The starting design is an antibody Fv modelled against an Hpt domain-containing protein from Treponema, where it sits across a helical surface and a short loop.

The target, possibly one domain of that protein: MDLINELKNLGADMDSALERFMGNSQLLEMMLKKFPDSIEQNSGIEQDIASGNLSNAISKSHTLKGNAGNLSVTPLYKSYTEITDFLRQGKIPEAKAKLQEILPVQNKIVETIKKYL

The starting design: VH: QVQLQQSGPRLVRPSQTLSLTCAISGDSVSNNKAYWSWIRQSPSRGLEWLGRTIYFEKWFDDYAVSVKSRITVNPDTSRNQFTLQLNSVTPEDTALYYCARSSLTTRSARHYFDYWGQGTLVTVSS VL: QSALTQPASVSGSPGQSITISCTGTSSDVGRLKAVSWYQQHPDKAPKVLLYEVKKRPSGVSSRFSGSKSGNTASLTISGLQAEDQADYHCSSLFIKIGWVFGGGTKLTVL

Modelled complex:
Amino acid sequence: MDLINELKNLGADMDSALERFMGNSQLLEMMLKKFPDSIEQNSGIEQDIASGNLSNAISKSHTLKGNAGNLSVTPLYKSYTEITDFLRQGKIPEAKAKLQEILPVQNKIVETIKKYL
Amino acid sequence: QVQLQQSGPRLVRPSQTLSLTCAISGDSVSNNKAYWSWIRQSPSRGLEWLGRTIYFEKWFDDYAVSVKSRITVNPDTSRNQFTLQLNSVTPEDTALYYCARSSLTTRSARHYFDYWGQGTLVTVSS
Amino acid sequence: QSALTQPASVSGSPGQSITISCTGTSSDVGRLKAVSWYQQHPDKAPKVLLYEVKKRPSGVSSRFSGSKSGNTASLTISGLQAEDQADYHCSSLFIKIGWVFGGGTKLTVL
């Protein structure tokens, strides 16, 4: 079982990602292996919301949306799209609810990637 | 803003190597969120993508099947530029050559060339 | 023989709307998905108008709009102006062959 197939089983659109990288699975895997670092570097969105740092929360959620989209990590792309939109609209309870909802899937994706580091 | 400035000879003899340079300002050739491409344009074939390179911990290259045996795209981090090297040229390689960037940034789309060089018309003739 | 087919030319009068099509020509290269459109004036590099079928980069007029149905993408230019007279190219990335451009469409504003 390899990393790309395991992420496909978790809902990532790895066929679309491979198209973007013209079938270079080595490049795609190298970028996927940096995804946990991106999650950590953009952690603390709920704390930013609680402290009134909405600009920072939006920046982090938008960064995670872009990184997930570029790598076709579809469940996270969809969730961070909604979170970014909710935060920009001032819909804070909705953003916080979506953050909690996606956490189990995000953790499973991160742990799956870490098995191949 | 990102700017791409091309240089290189405008006349190349058949069987020789075509070599063009694209100097980058406002970005780095080793930006791990950007592809750097060469594209050419001729009346008979229109716009034709030739190849690209990207840095992510090491260099990765992709080349169009039509030129794959003859092409190399060479990055140069010290000069912040990248070159096209096309070997064994024929008059059919006569074209207007462009360098271009495409981004892997946090925006969702990665399927377009956002910055282009000014173009270099290269004639392959005896 | 591009994997993307465009009409060779289209024309329209100032103020009219016109549409330029871009159709995938071979199932062997894959289905048309994310399409970008480029405008090219004489002696100039192409300039992106649309990406991901219908998204406009900052600074591109809302007169340019895009759509896709099945294996055909379309660029629509509303309120034609003289400066819209140019060549228009569609493009897409195909895993088996790389970036492909359509043959281009010359738009004449009458």
């Amino acid at each position: 079982m390899d990393l790309i197939n395991e992420l496909k089983n978790l809902g990532a659109d790895m066929d679309s990602a491979l198209e973007r990288f013209m079938g270079n699975s080595q490049l795609l895997e190298m970028m996927l292996k940096k995804f946990p670092d991106s999650i950590e570097q953009n952690s603390g969105i709920e704390q930013d919301i609680a402290s009134g740092n909405l600009s920072n929360a939006i920046s982090k959620s938008h960064t995670l949306k872009g990184n997930a989209g570029n790598l076709s990590v579809t469940p996270l792309y969809k969730s961070y799209t909604e979170i970014t939109d909710f935060l920009r609209q001032g819909k804070i309870p909705e953003a916080k609810a979506k953050l909690q909802e996606i956490l189990p899937v995000q953790n499973k994706i991160v742990e799956t990637i870490k098995k191949y580091l | 803003q990102v700017q791409l400035q091309q240089s290189g000879p405008r006349l190349v003899r058949p069987s020789q190597t075509l070599s063009l340079t694209c100097a980058i300002s406002g970005d780095s050739v080793s930006n791990n969120k950007a592809y750097w491409s060469w594209i050419r344009q001729s009346p008979s074939r229109g716009l034709e993508w030739l190849g690209r390179t990207i840095y992510f911990e090491k260099w990765f290259d992709d080349y169009a099947v039509s030129v794959k045996s003859r092409i190399t795209v060479n990055p140069d981090t010290s000069r912040n530029q990248f070159t096209l090297q096309l070997n064994s040229v024929t008059p059919e390689d006569t074209a207007l050559y462009y360098c271009a960037r495409s981004s892997l940034t946090t925006r969702s789309a990665r399927h377009y060339f956002d910055y282009w060089g000014q173009g270099t018309l290269v004639t392959v003739s005896s | 023989q591009s994997a993307l087919t465009q009409p060779a030319s289209v024309s329209g009068s100032p103020g009219q709307s016109i549409t330029i099509s871009c159709t995938g020509t071979s199932s062997d290269v894959g289905r048309l998905k994310a399409v970008s459109w480029y405008q090219q004036h004489p002696d100039k590099a192409p300039k992106v108008l649309l990406y991901e079928v219908k998204k406009r980069p900052s600074g591109v007029s809302s007169r340019f709009s895009g759509s896709k149905s099945g294996n055909t993408a379309s660029l629509t230019i509303s309120g034609l102006q003289a400066e819209d007279q140019a060549d228009y190219h569609c493009s897409s990335l195909f895993i088996k062959i790389g970036w492909v451009f359509g043959g281009g469409t010359k738009l004449t504003v009458l």

Numbering is sequential along each chain. Target Met22, in the loop, lies among heavy-chain Trp49, Arg52 and Asp62 and light-chain Leu93 and Ile95. Heavy-chain Phe56 and Phe60 cover target Leu27 and Met30. Salt bridges join heavy-chain Glu57 to target Lys34 and light-chain Lys33 to target Glu19.

All the structures and binding effects here are predictions, and they may be mistaken. Each trial modifies the best design so far, the incumbent.

Trial 1 makes heavy-chain F56N and E57D in CDR-H2, and predicted affinity decreases sharply. The phenylalanine had covered target Leu27, Met30, Met31 and Lys34, while the glutamate paired with that lysine. The variant cannot be placed reliably, so we can only infer that shorter, polar side chains serve this greasy patch poorly.

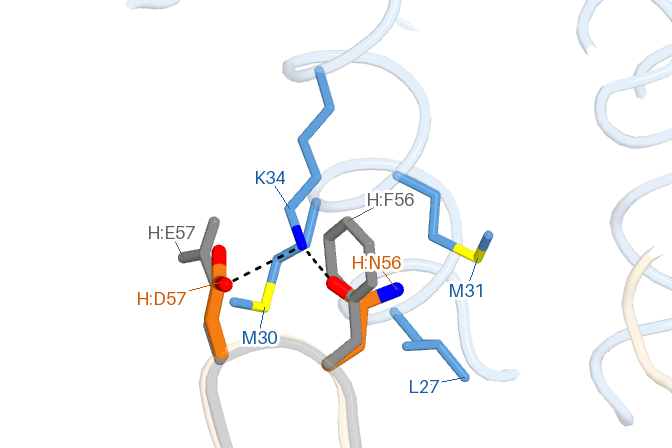
Heavy-chain F56N and E57D, old side chains gray and new ones orange, with target Leu27, Met30, Met31 and Lys34 in blue. These views use one predicted model apiece and draw its polar contacts as dashes; some don't hold up in repeat predictions, and the text doesn't count them.

Trial 2 brings heavy-chain L104F and R110K into CDR-H3, and predicted affinity increases. Where leucine only grazed target Phe21, Met31 and Asn70, phenylalanine rests against all three, and its backbone hydrogen-bonds to Asn70. The lysine makes less contact with target Arg20 than the arginine did. The ring plausibly fills the space better, though neither change is tested alone. Both are kept.

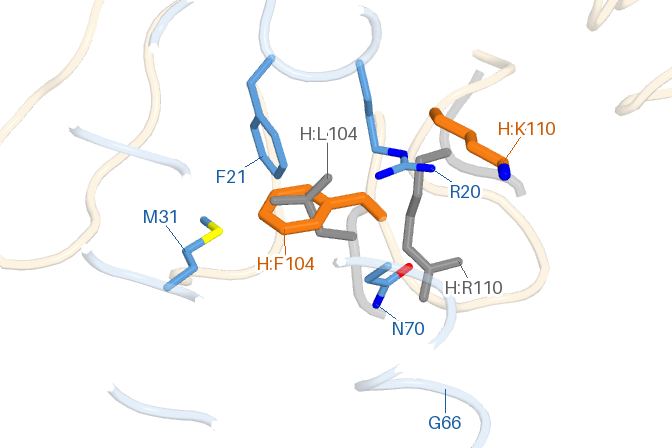
Heavy-chain L104F and R110K with target Arg20, Phe21, Met31 and Asn70.

With heavy-chain T105N and light-chain I95L, trial 3 decreases predicted affinity. The asparagine, like the threonine, merely brushes target Asn70. In CDR-L3, leucine holds target Glu19 and Met22 but loses Gly23, and light-chain Lys33 loses its salt bridge. Different branching may disturb this edge. The incumbent stands.

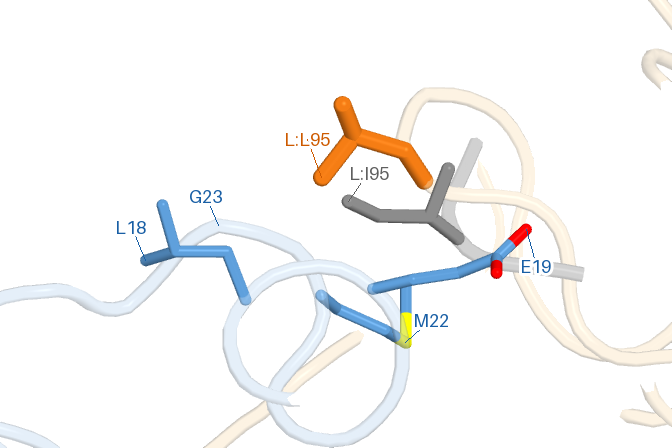
Light-chain I95L beside target Leu18, Glu19, Met22 and Gly23.

Trial 4 pairs heavy-chain T105N with A109P, and predicted affinity increases. The asparagine again only brushes target Asn70. The alanine did likewise, but proline settles against target Gly69, and heavy-chain Arg107 gains contact with target His62. Proline restricts the backbone and may steady CDR-H3. This pair joins the incumbent.

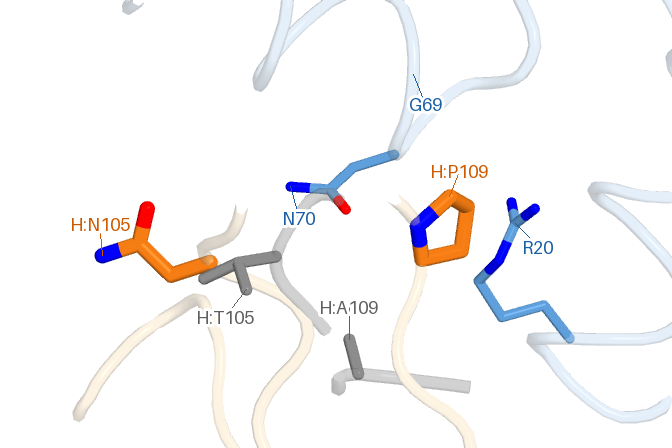
Heavy-chain A109P and T105N near target Arg20, Gly69 and Asn70, with the old binder overlaid on the new pose.

Trial 5 combines heavy-chain N31T and T106V with light-chain D28E, for a large decrease in predicted affinity. Neither CDR1 position has a steady target contact, before or after. Valine replaces threonine's faint contacts at target Gly66 and Asn70 with a backbone hydrogen bond to Asn67. However, heavy-chain Lys33 loses its own bond there, and heavy-chain Tyr35 leaves target Phe21, which may outweigh the gain.

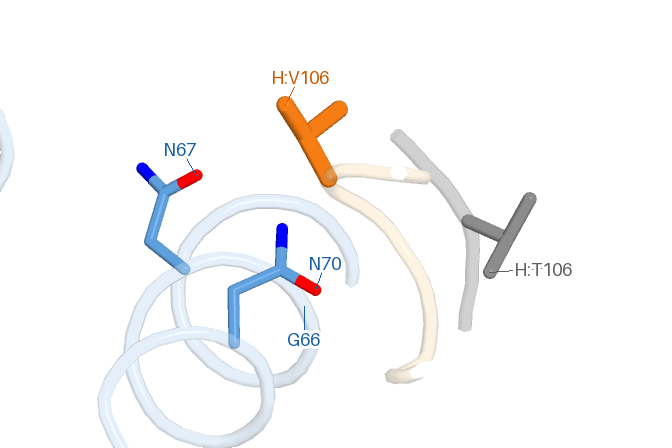
Heavy-chain T106V near target Gly66, Asn67 and Asn70, with the old binder overlaid on the new pose.

Heavy-chain Y35H and N105D follow in trial 6, and predicted affinity decreases steeply. In CDR-H1, histidine keeps tyrosine's contact with target Phe21, adds Arg20 and hydrogen-bonds to Asn70, while the aspartate skims target Tyr77. But the binder shifts, separating heavy-chain Arg52 from its packing with target Met22, and heavy-chain Phe56 from target Leu27. The new polar bonds apparently do not compensate.

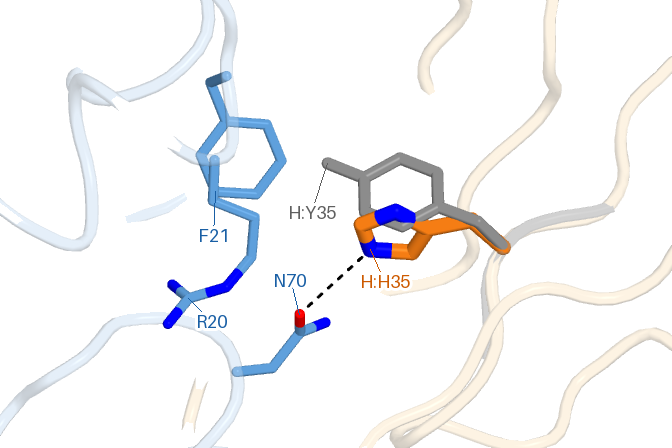
Heavy-chain Y35H near target Arg20, Phe21 and Asn70, with the old binder overlaid on the new pose.

In trial 7, heavy-chain F56L and F104Y greatly decrease predicted affinity. Both original rings lay against hydrophobic surface around target Met31. No dependable pose emerges, but leucine may cover too little, or tyrosine's hydroxyl may be hard to bury.

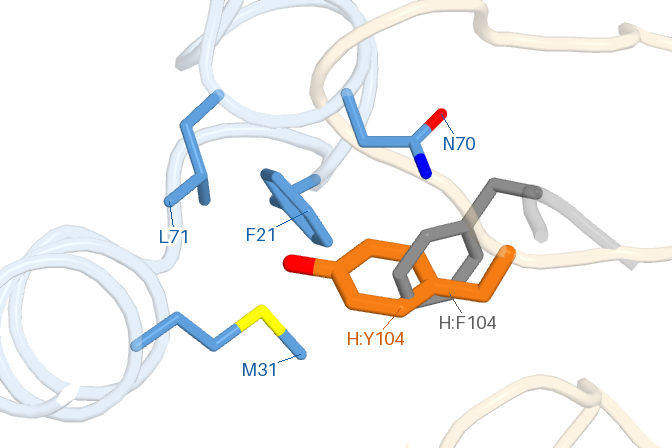
Heavy-chain F104Y, overlaid on the earlier pose, with target Phe21, Met31, Asn70 and Leu71.

Trial 8 tests heavy-chain I54T and H111W, and predicted affinity decreases markedly. Threonine loses isoleucine's faint contact with target Met31. Tryptophan keeps histidine's contact with target Arg20 and reaches Phe21, but heavy-chain Tyr35 loses that same partner, perhaps crowded out. Hydrogen bonds to target Gln26 and Asn67 also disappear.

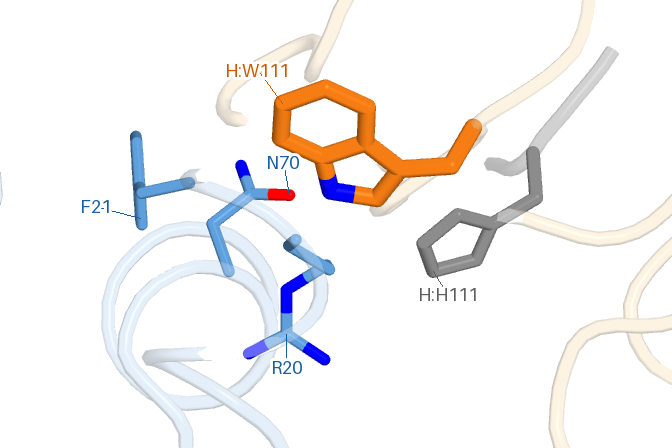
Heavy-chain H111W with target Arg20, Phe21 and Asn70.

For heavy-chain S108A and light-chain L93F, trial 9, the decrease in predicted affinity is large. The serine only skimmed target Asn70 and Tyr77, whereas the leucine sat against target Arg20 and Met22. A ring may be too bulky there, although the variant's placement is too uncertain to tell.

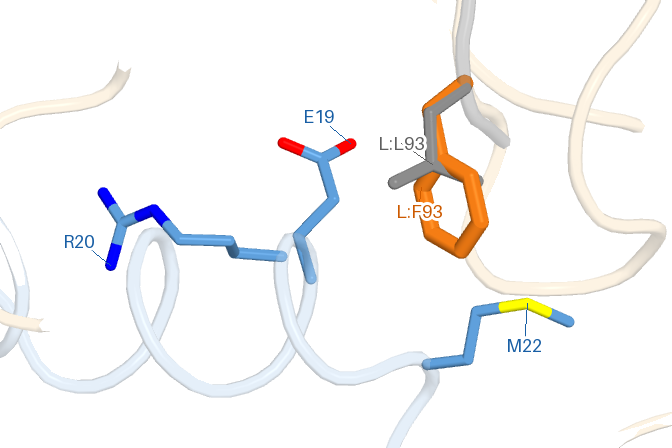
Light-chain L93F, overlaid on the earlier pose, with target Glu19, Arg20 and Met22.

Trial 10 makes heavy-chain I54Y and K58Q with light-chain G98M, and predicted affinity decreases sharply. The lysine had hydrogen-bonded to target Gln26, the isoleucine grazed target Leu27 and Met31, and the glycine grazed target Met22. With no trustworthy pose, crowding by tyrosine or methionine remains a guess.

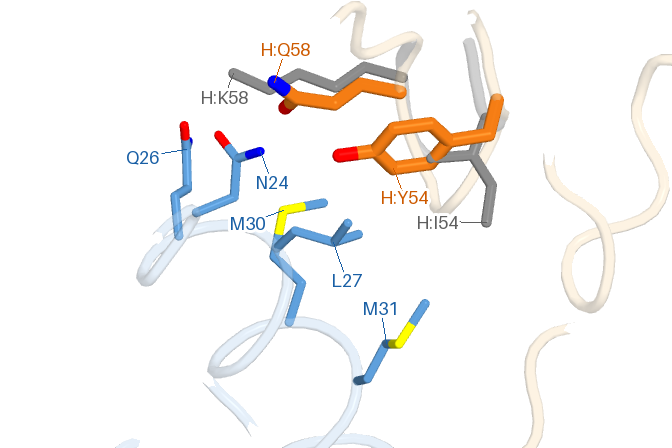
Heavy-chain I54Y and K58Q, overlaid on the earlier pose, with target Gln26, Leu27 and Met31.

Trial 11 joins heavy-chain T106V to light-chain K54S and I95L, and predicted affinity decreases. Valine brushes more of the target than threonine without settling, and the CDR-L2 position has no steady contact either way. Leucine gives up target Leu18 and Gly23, a possible cost. The incumbent still dates from trial 4.

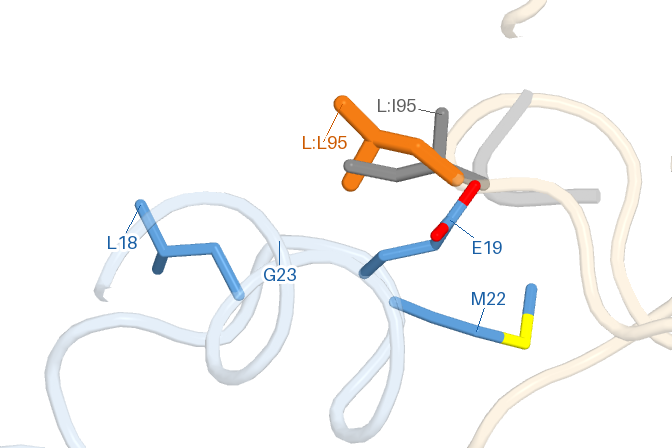
Light-chain I95L with target Leu18, Glu19, Met22 and Gly23.

Trial 12 joins heavy-chain S103E and T106V to light-chain I95L, and predicted affinity increases. The binder repositions. Valine now lies against target Arg20, Phe21 and Asn70, with a backbone hydrogen bond to Arg20. Leucine keeps target Leu18 and Glu19 but leaves Met22 and Gly23. Heavy-chain Tyr35 gains hydrogen bonds to target Asn24 and the Phe21 backbone. The glutamate, replacing an unengaged serine, only grazes target Met22, which does not explain the move. All three are kept, including two from earlier losing combinations, so their value seems to depend on context.

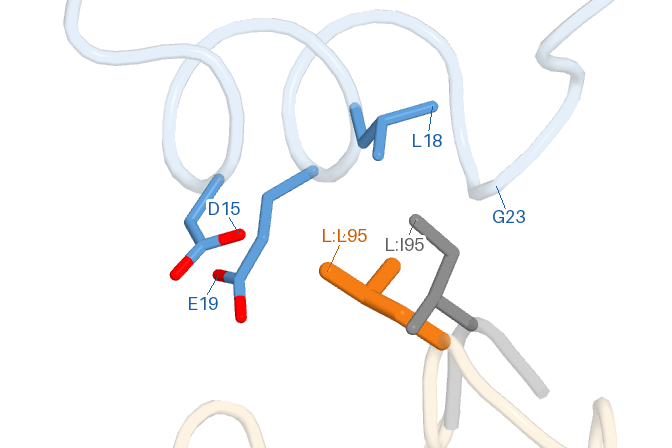
Light-chain I95L near target Asp15, Leu18, Glu19 and Gly23, with the old binder overlaid on the new pose.

In trial 13, heavy-chain Y35L and light-chain L93V decrease predicted affinity steeply. The new leucine still meets target Met22 but lacks both of tyrosine's hydrogen bonds. The shorter valine hardly reaches that methionine, and the salt bridge to target Glu19 breaks. Either change could be responsible.

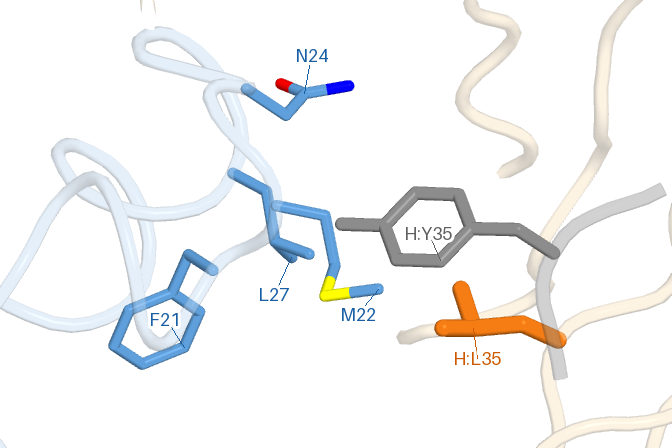
Heavy-chain Y35L with target Phe21, Met22, Asn24 and Leu27.

Trial 14 introduces heavy-chain S102T with light-chain A34T and K96G, giving an increase in predicted affinity. Threonine, one methyl larger, presses against target Met22 where serine scarcely reached, while light-chain Trp99 loses that contact. Neither changed light-chain position engages the target steadily. The methyl is a plausible contributor, and all three changes carry forward.

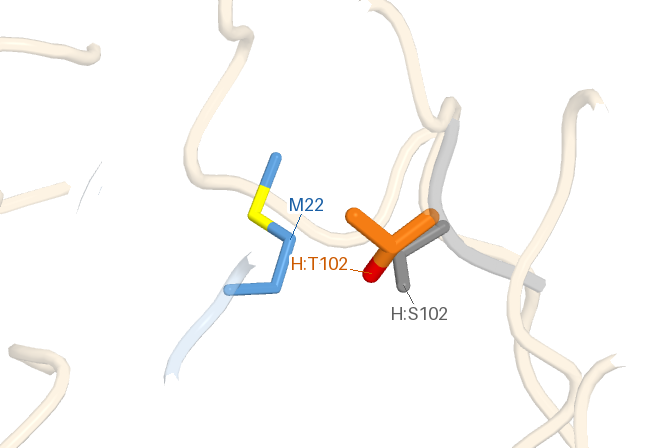
Heavy-chain S102T beside target Met22.

Trial 15 restores two starting residues through heavy-chain P109A and K110R, and predicted affinity decreases. Alanine still meets target Arg20 and arginine still brushes target Met22, so local contacts explain little. Light-chain Leu95 loses target Asp15, perhaps an indirect effect of a looser CDR-H3.

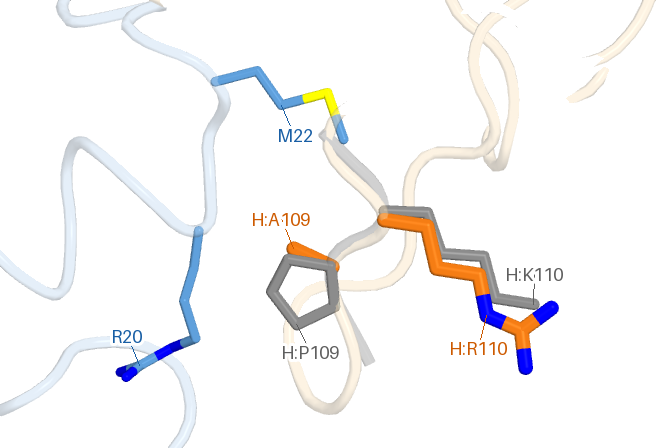
Heavy-chain P109A and K110R with target Arg20 and Met22.

Trial 16 combines heavy-chain F60L and F104N with light-chain L95D, and predicted affinity decreases greatly. The new leucine retains target Gln26, Leu27 and Met30, but asparagine loses target Phe21 and hardly reaches Leu27. Aspartate swaps packing along target Asp15, Leu18 and Glu19 for a negative charge beside Asp15. Lost hydrophobic contact and repulsion probably both count.

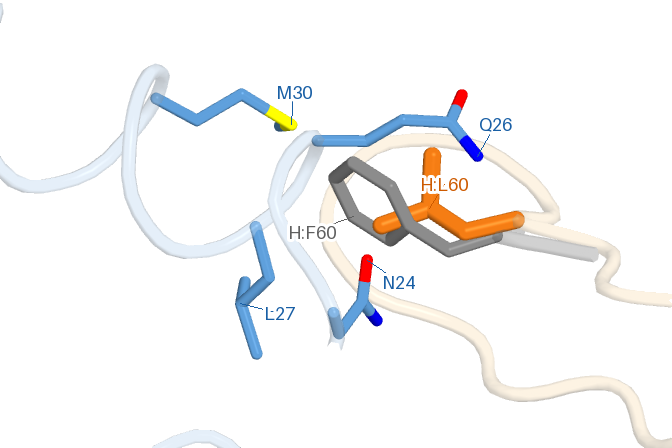
Heavy-chain F60L with target Asn24, Gln26, Leu27 and Met30.

The best design overall comes from trial 14, with a confidently modelled interface and a large increase in predicted affinity over the start. It carries heavy-chain S102T, S103E, L104F, T105N, T106V, A109P and R110K, and light-chain A34T, I95L and K96G.

Its sequence: VH: QVQLQQSGPRLVRPSQTLSLTCAISGDSVSNNKAYWSWIRQSPSRGLEWLGRTIYFEKWFDDYAVSVKSRITVNPDTSRNQFTLQLNSVTPEDTALYYCARTEFNVRSPKHYFDYWGQGTLVTVSS VL: QSALTQPASVSGSPGQSITISCTGTSSDVGRLKTVSWYQQHPDKAPKVLLYEVKKRPSGVSSRFSGSKSGNTASLTISGLQAEDQADYHCSSLFLGIGWVFGGGTKLTVL

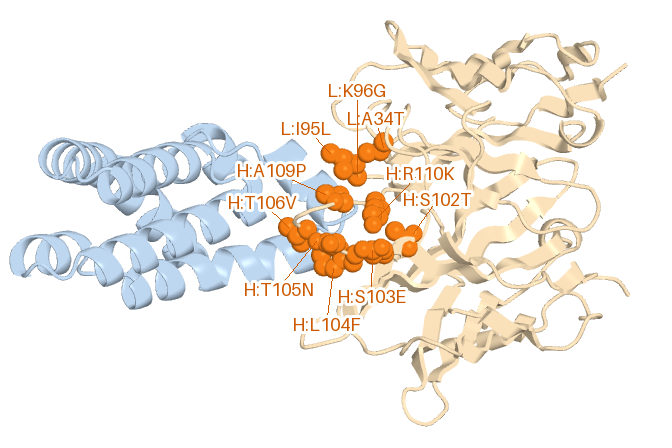
The final complex, target pale blue and binder pale orange, with side chains that differ from the start as orange spheres.

So what does this target want? The predictions favor phenylalanines at heavy-chain 56, 60 and 104 over the hydrophobic patch of target Phe21, Leu27, Met30 and Met31. They favor surrounding target Met22 with light-chain Leu93 and heavy-chain Thr102, His111 and Tyr35, the last two also supplying hydrogen bonds. Compact heavy-chain Val106 and Pro109 suit target Arg20. Opposite charges complete the interface, with heavy-chain Glu57 facing target Lys34 and light-chain Lys33 facing target Glu19.

The predictions disfavor small polar replacements for the rings at heavy-chain 56 and 104, loss of heavy-chain Tyr35, a larger or smaller residue at light-chain 93, and an acid near target Asp15. Because every trial bundles changes, each of these preferences remains an inference.